Engineer: The target is UPF0102 protein PaecuDRAFT_0552 from Paenibacillus, whose sequence may be one domain of the protein: MIKSNRIETGKIGEAAAERHLVEAGYLIRERNWRCRAGEVDIIAEQDGTMVVIEVRTRRSSSSAAFGLAAESVDFRKCQKVRMVTEIYLQTRKLSGRTVRFDVITVMLGADNTLINLTHIQNAF
The starting binder is a 67-residue minibinder: MEEEEEDSDEEERRIILRVLPNKLKWLEEQIAKAAKEGGDPEYIRSLAEEFAFWAEQFLELLEEEEQ

Folding the sequences together gives this model.
Amino acid sequence: MIKSNRIETGKIGEAAAERHLVEAGYLIRERNWRCRAGEVDIIAEQDGTMVVIEVRTRRSSSSAAFGLAAESVDFRKCQKVRMVTEIYLQTRKLSGRTVRFDVITVMLGADNTLINLTHIQNAF
Amino acid sequence: MEEEEEDSDEEERRIILRVLPNKLKWLEEQIAKAAKEGGDPEYIRSLAEEFAFWAEQFLELLEEEEQ
Repeated sequence: MIKSNRIETGKIGEAAAERHLVEAGYLIRERNWRCRAGEVDIIAEQDGTMVVIEVRTRRSSSSAAFGLAAESVDFRKCQKVRMVTEIYLQTRKLSGRTVRFDVITVMLGADNTLINLTHIQNAF
Repeated sequence: MEEEEEDSDEEERRIILRVLPNKLKWLEEQIAKAAKEGGDPEYIRSLAEEFAFWAEQFLELLEEEEQ
């Protein structure tokens, strides 16, 4: 039984990111929270701060095959994540909370082993 | 007949319609600030494009409400 590589890759990356956050003491509040404006990958809490995490997962084989300059434009995604976050906070009545936006990058090998994970706090 | 789902969707629409004007105001302020301070033209272009995108989303939500 063969799953789509893009869907499986994203799920593996998000699982690795969640494991990292839990091991670092974060409380996971939401996964793949969605509204009409878009979705966010992970919403967590650290010491009363709401931490919104975008997870970027790549396979070393596919990333090397494509030249990545065209994929470095993140401004529109960042603005969408900020908008979705504002909607989430109002929906949960958390508008007064301090908010932080992080990026976790996950690099997977061809056999889905974790090659590298980088957690960039305050990334946008 | 499924009023629970419509209430949740309606509440979300109301929240989005309340938040979008604040986002548009913030973008307008960033554009004005960048232009006054001699900001990078590519950055200003990105802000303007984001403003147009969210303004269109706002109009689409208003039109759906009339339906």
Which part of the target is in play?

Analyst: Mostly one helix, running from Phe75 to Thr91. It shows greasy side chains (Phe75, Met83, Ile87) among polar and charged ones (Arg76, Gln79, Lys80, Arg82, Glu86, Gln90). Beside it lie Cys35 on a strand and Arg36 and Ala37 in a loop. The binder is mainly two helices joined by a turn. Its starting form has no reliable predicted placement on the target, so its contacts can't be read yet. Structures and outcomes here all come from models; no experiment has tested any of them.

Engineer: Then the starting binder is the working design, and each candidate is judged against whichever design holds that place. First, E49G + E50Q, neighbours on the second helix. Is predicted binding to the target enhanced?

Analyst: No, it is predicted to be diminished. Neither design has a trustworthy pose, so no contact explains the drop. One general suspicion is that glycine loosens a helix. The working design stays as it was.

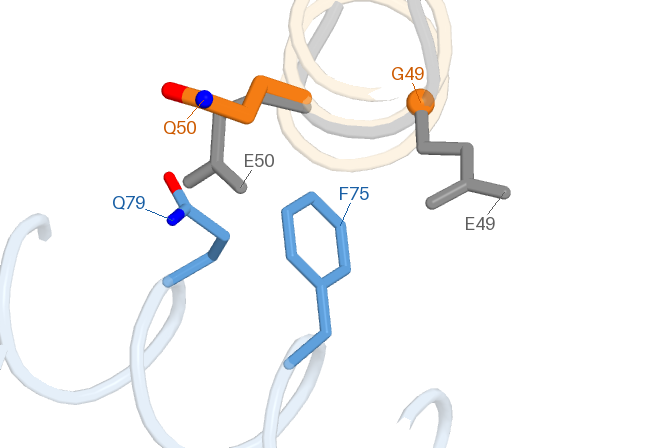
E49G and E50Q near target Phe75 and Gln79, with the old binder laid onto the new pose; old side chains gray, new ones orange, target residues blue. These views use one predicted model apiece and draw its polar contacts as dashes; the text goes by what most predictions agree on, which may be fewer bonds.

Engineer: Next is K23D + E64K, one charge reversal on each helix. Is it worth synthesizing if my goal is tighter predicted binding?

Analyst: No, it is predicted to bind worse. The pose remains unreliable before and after, so the contacts can't say why, or which reversal matters. Neither edit is kept.

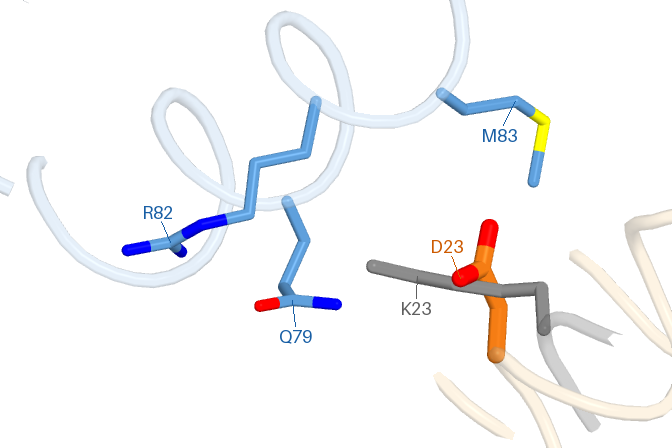
K23D, with target Gln79, Arg82 and Met83 drawn.

Engineer: E12L + L20D trades an acid for a greasy residue and a greasy residue for an acid, both on the first helix. Does it leave the binder better or worse than the working design?

Analyst: Worse, by prediction. Again there is no dependable pose to interpret. Aspartate at 20 could be costly if that position faces something greasy, but this candidate can't show it. The working design is still the starting one.

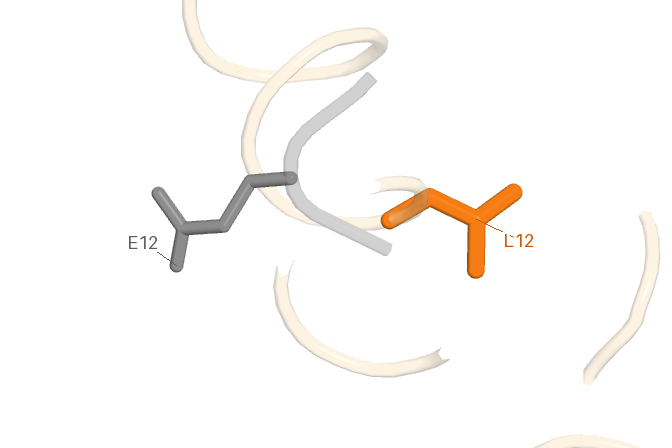
E12L, with the old binder laid onto the new pose; no target residue is close enough to be drawn.

Engineer: Statement: R13F + E64D would impair recognition of the target. True?

Analyst: Not true; recognition is predicted to improve, and by a large margin. The binder now has a confident modelled pose. Phe13, on the first helix, only grazes target Arg36, while Asp64, near the end of the second, has no lasting contact. Replacing Arg13 removes a positive charge that would sit near the positive Arg36, which may help. The edits came together, so neither can be credited alone. Both carry forward in the new working design.

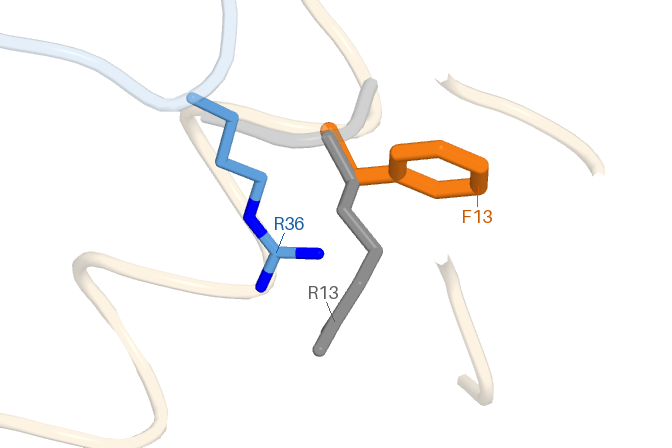
R13F beside target Arg36.

Engineer: On that design, E12Q + I16M changes two first-helix residues. Is predicted binding enhanced?

Analyst: No, it is predicted to be strongly diminished. Glu12 rests against target Cys35, forms a salt bridge with target Arg36 and hydrogen-bonds to that residue's backbone. Gln12 keeps only the Cys35 contact. Met16 touches Arg36 and Ile87 just as Ile16 did. The likelier cause is therefore the lost charge at 12, since glutamine is neutral, though the pair doesn't prove it. The working design is unchanged.

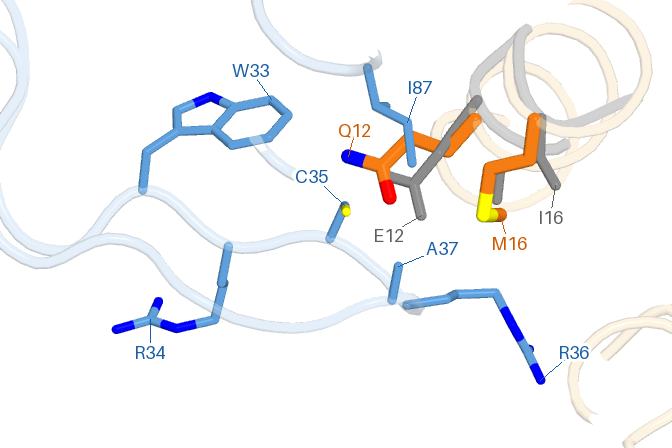
E12Q and I16M, with target Trp33, Arg34, Cys35, Arg36, Ala37 and Ile87 drawn.

Engineer: E12Y + W54V touches both helices. Is it worth synthesizing, if I want stronger predicted binding?

Analyst: No, it is predicted to bind far worse. The confident pose disappears. Before the edits, Glu12 holds Arg36 as described, and Trp54 hydrogen-bonds to target Gln79 while covering Arg82 and Met83. Tyrosine lacks glutamate's negative charge, and valine is much smaller than tryptophan, so either loss could contribute. Both edits are dropped.

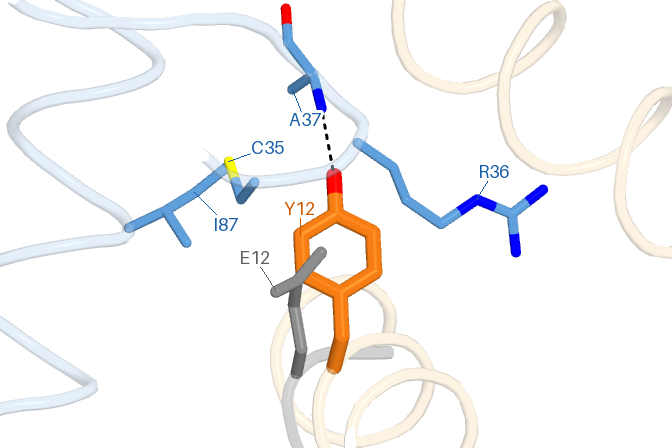
E12Y, with target Cys35, Arg36, Ala37 and Ile87 drawn.

Engineer: E56Q + E65F removes two acids from the second helix. Better or worse than the working design?

Analyst: Neither; predicted binding looks about equal. Glu56 loses its salt bridge with target Arg76. At 65, a salt bridge with Arg36 gives way to Phe65 lying against the same residue. Meanwhile binder Asp9 and Asp64 form salt bridges with Arg36, and Val19 reaches Ile87, though Ile16 lets go of Arg36. The new acidic partners may offset what was lost. With no gain, the working design stays.

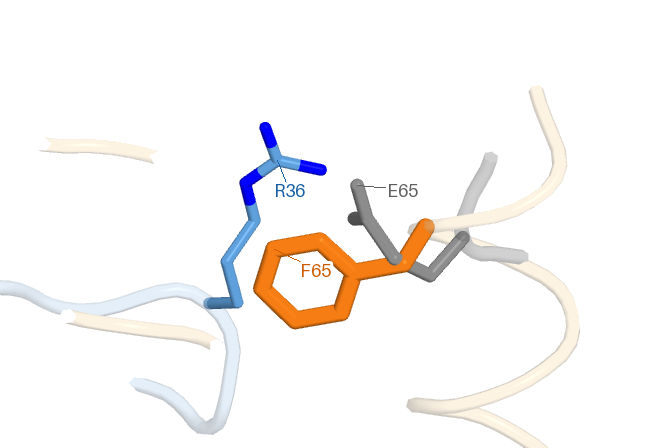
E65F beside target Arg36.

Engineer: Statement: E4D + E50Q would impair recognition of the target. True?

Analyst: Not true; recognition is predicted to improve. Residue 4, in the loop before the first helix, has no lasting target contact in either form. On the second helix, Glu50 touches target Gln79, and Gln50 touches both Gln79 and Phe75. A neutral side chain may settle more easily against that aromatic ring than a charged one. The contacts favor E50Q as the source, but the two edits weren't separated. Both are kept in the new working design.

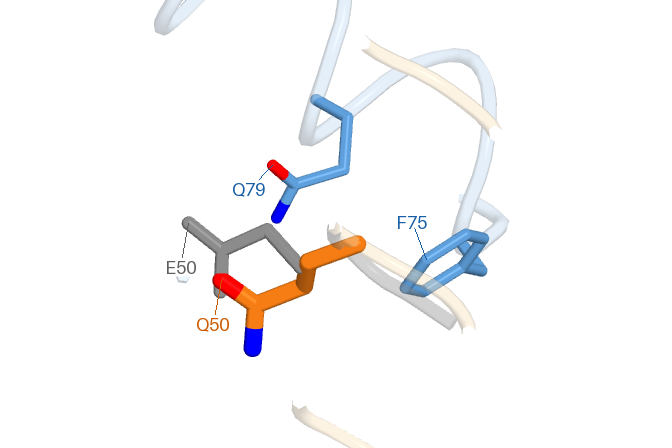
E50Q, with target Phe75 and Gln79 drawn.

Engineer: W26Y + E42R comes next, one residue late in the first helix and one early in the second. Is predicted binding enhanced?

Analyst: No, it is predicted to be essentially unaltered. Neither position has a lasting target contact before or after, which fits the flat result. Even a charge reversal at 42 seems to matter little there. The edits aren't carried forward.

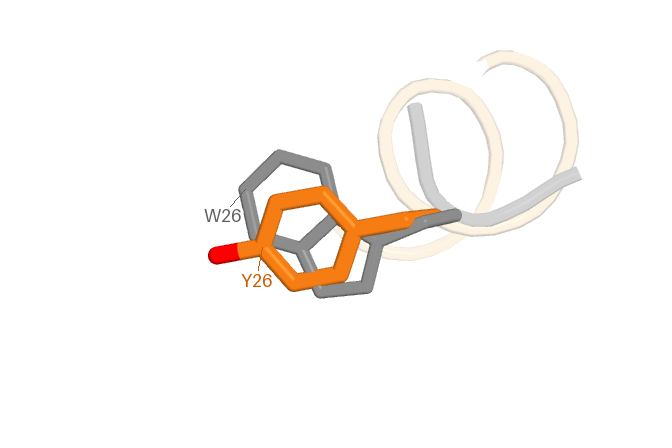
W26Y; no target residue is close enough to be drawn.

Engineer: E2N + E49G brings back the glycine, now on a design with a confident pose. Is it worth synthesizing, going by predicted binding?

Analyst: No, it is predicted to bind worse. Residue 2 lies in the leading loop, away from the target in both forms. Glu49 rests on target Phe75, and Gly49 hardly meets it. Glycine has no side chain to cover that ring, which probably explains the loss. The working design keeps Glu49.

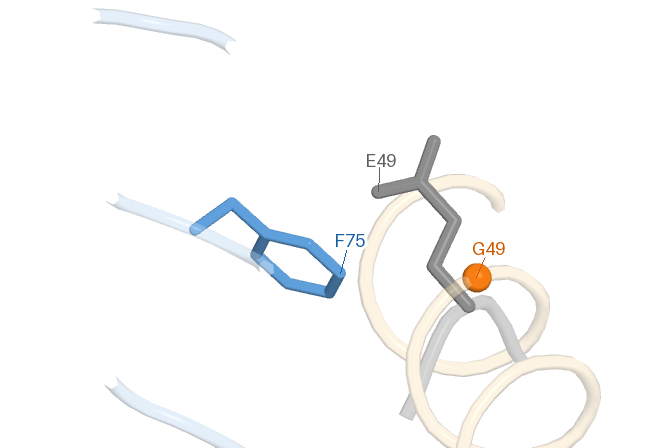
E49G beside target Phe75.

Engineer: E2N + E3T repeats the asparagine with a different partner. Better or worse than the working design?

Analyst: Neither; predicted binding looks about equal. Neither loop residue has a lasting target contact, before or after. Since E2N does no visible harm here, E49G becomes the stronger suspect in the previous candidate. The working design stands.

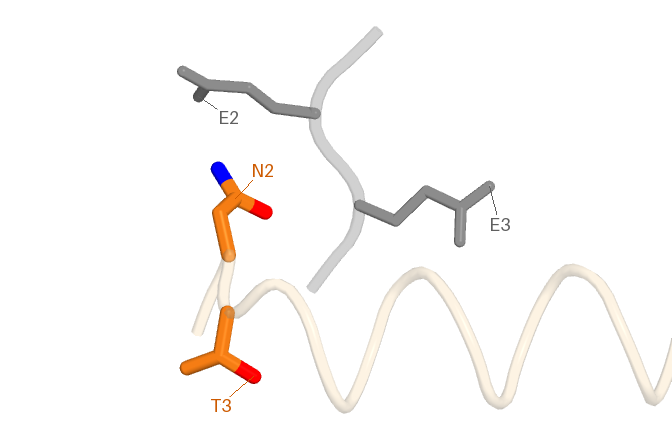
E2N and E3T, with the old binder laid onto the new pose; no target residue is close enough to be drawn.

Engineer: Statement: V19R + Q50W would impair recognition of the target. True?

Analyst: True; recognition is predicted to be badly impaired, and the confident pose is lost. Val19, on the first helix, sits against target Glu86 and Gln90, while Gln50 covers Phe75 and Gln79. Both replacements are much larger, so crowding is a plausible reason, but the pair doesn't show which one does the damage. Val19 and Gln50 stay.

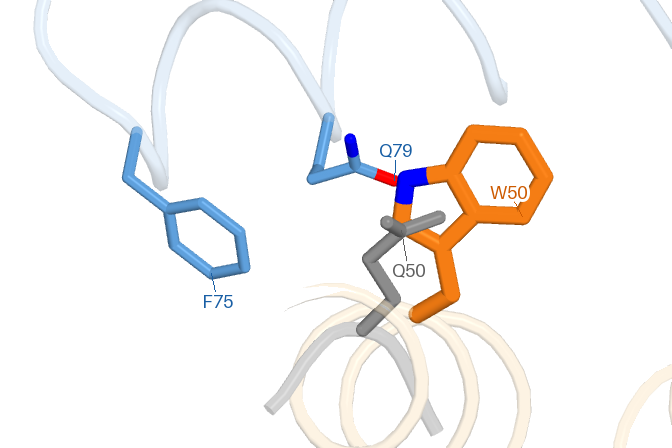
Q50W near target Phe75 and Gln79, with the variant laid onto the earlier design's pose.

Engineer: Q50F + E65W puts an aromatic residue at each of two second-helix positions. Is predicted binding enhanced?

Analyst: No, it is predicted to be strongly diminished. Phe50 touches the same Phe75 and Gln79 as Gln50 did, but Glu49 comes away from Phe75. Trp65 loses the salt bridge with Arg36, although Asp9 forms one instead. These shifts don't fully account for so large a drop, and neither edit can be singled out. The working design is unchanged.

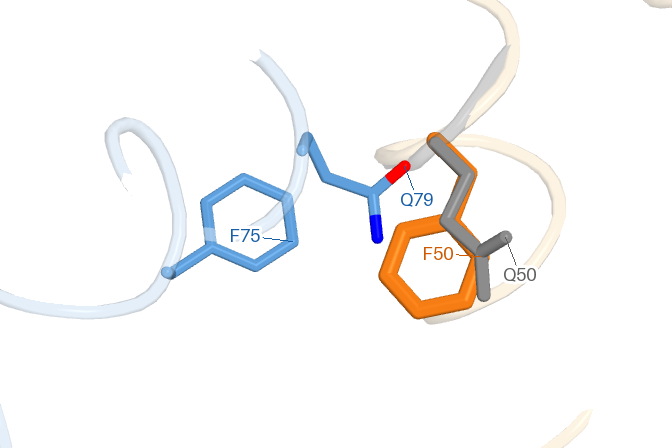
Q50F, with target Phe75 and Gln79 drawn.

Engineer: F53L + E56D makes two conservative-looking changes on the second helix. Is it worth synthesizing if I'm after a gain in predicted binding?

Analyst: No, it is predicted to bind far worse. Phe53 spans target Arg76, Gln79, Lys80 and Met83. Leu53 keeps Arg76 and Gln79 and adds Phe75, but loses Lys80 and Met83. Asp56 loses the salt bridge with Arg76, and Leu20 gains a contact with Ile87. Losing that same salt bridge cost little in E56Q + E65F, so the smaller, non-aromatic side chain at 53 is the likelier problem. Both edits are dropped.

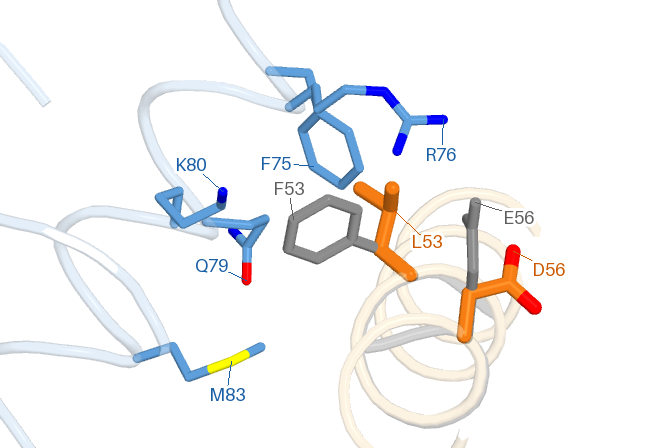
F53L and E56D, with target Phe75, Arg76, Gln79, Lys80 and Met83 drawn.

Engineer: E12I + W54Y revisits two positions with new side chains. Better or worse than the working design?

Analyst: Far worse, by prediction. Ile12 touches target Trp33 and Cys35 but has neither the salt bridge nor the hydrogen bond to Arg36. Tyr54 keeps Met83 and loses Gln79 and Arg82. Ile15 also leaves Ile87, and Ile16 leaves Arg36. A greasy residue can't replace glutamate's charge beside arginine, which probably accounts for part of the loss. Glu12 and Trp54 remain.

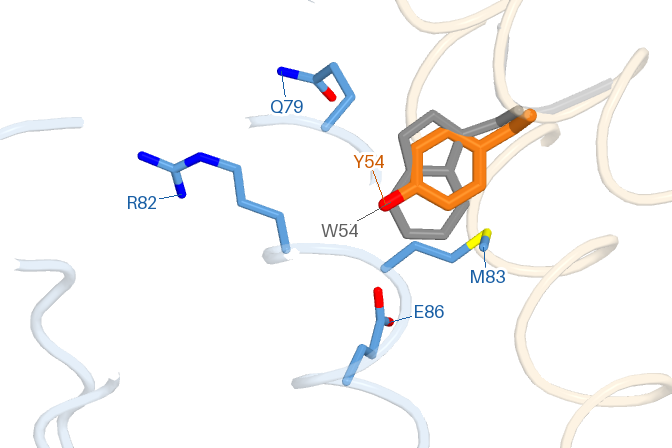
W54Y, with target Gln79, Arg82, Met83 and Glu86 drawn.

Engineer: Statement: I15S + Q50L would impair recognition of the target. True?

Analyst: True; recognition is predicted to be badly impaired, with no reliable pose left. Ile15, on the first helix, covers target Ile87, Gln90 and Thr91, and Gln50 covers Phe75 and Gln79. Serine is small and polar, a poor replacement for isoleucine against Ile87. Leucine at 50 may also contribute. The working design keeps both original residues.

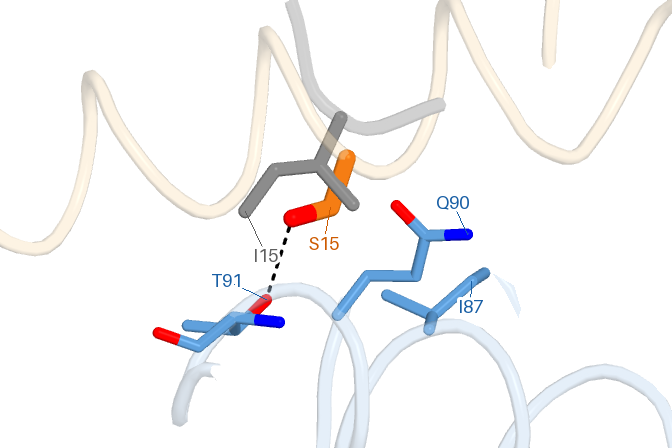
I15S, with target Ile87, Gln90 and Thr91 drawn.

Engineer: F53Y + L61T adds a hydroxyl at each of two second-helix positions. Is predicted binding enhanced?

Analyst: No, it is predicted to be strongly diminished. Tyr53 touches the same four target residues as Phe53. Leu61 lies against Arg36 and Ala37, and Thr61 keeps only Arg36. The added polarity may be unwelcome at either position, but the small change in contacts doesn't explain the size of the loss. Neither edit is kept.

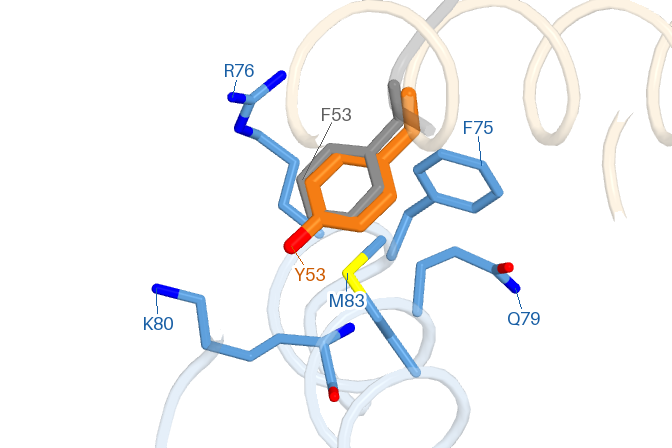
F53Y, with target Phe75, Arg76, Gln79, Lys80 and Met83 drawn.

Engineer: I15D + L61V changes one residue on each helix. Is it worth synthesizing, if stronger predicted binding is the aim?

Analyst: No, it is predicted to bind far worse. Asp15 still meets Gln90 and Thr91 but loses Ile87, and Val61 loses Ala37 while keeping Arg36. Val19 and Leu20 both gain Ile87, and Trp54 gains Glu86, yet these don't rescue it. A charged side chain suits greasy Ile87 poorly, which may be the main fault. The working design stands.

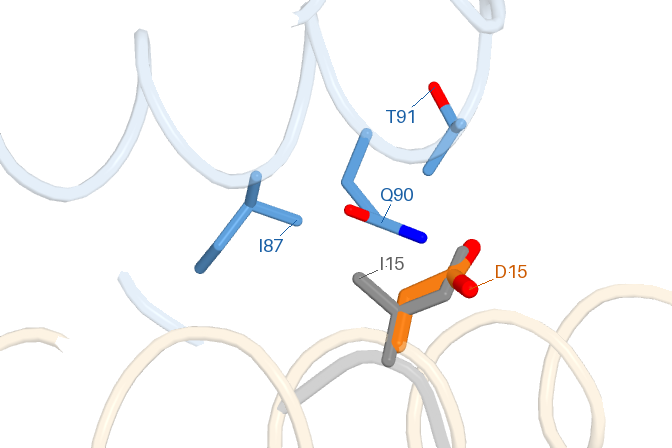
I15D, with target Ile87, Gln90 and Thr91 drawn.

Engineer: So which design is the overall best?

Analyst: The one carrying R13F + E64D and E4D + E50Q, predicted to bind far better than the starting binder: MEEDEEDSDEEEFRIILRVLPNKLKWLEEQIAKAAKEGGDPEYIRSLAEQFAFWAEQFLELLEDEEQ

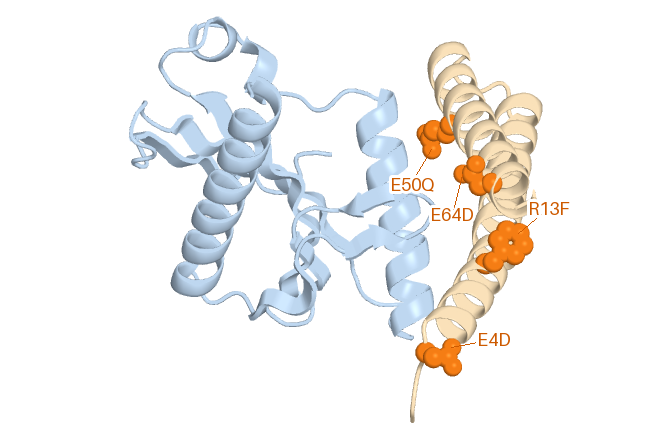
The whole final complex, target pale blue and binder pale orange, with the side chains that differ from the start as orange spheres.

Engineer: What does this target want from a binder?

Analyst: The predictions favor two helices that cover the target's Phe75–Thr91 helix while acids reach Arg36. On the first helix, position 12 wants glutamate: glutamine, tyrosine and isoleucine all appear in candidates predicted to be much weaker, each with a second edit. Position 15 wants a greasy side chain against Ile87, not serine or aspartate. Val19 fits beside Glu86 and Gln90, and arginine there is a risk.

On the second helix, Phe53 and Trp54 form the broad aromatic center over Gln79, Arg82 and Met83. Even tyrosine, still aromatic, came in candidates that fared far worse at either position. Position 50 seems to prefer neutral, polar glutamine, since phenylalanine, tryptophan and leucine all came with large losses. Position 49 needs a side chain over Phe75, so avoid glycine. Leucine at 61 looks safer than threonine or valine, though the edits made alongside them cloud that. The salt bridges from Glu56 and Glu65 seem more replaceable, as losing both at once changed little.

Avoid placing charge against Ile87 or giving up the acid beside Arg36. Positions that don't touch the target, such as 2, 3, 26 and 42, appear free to vary, at least in the changes tried.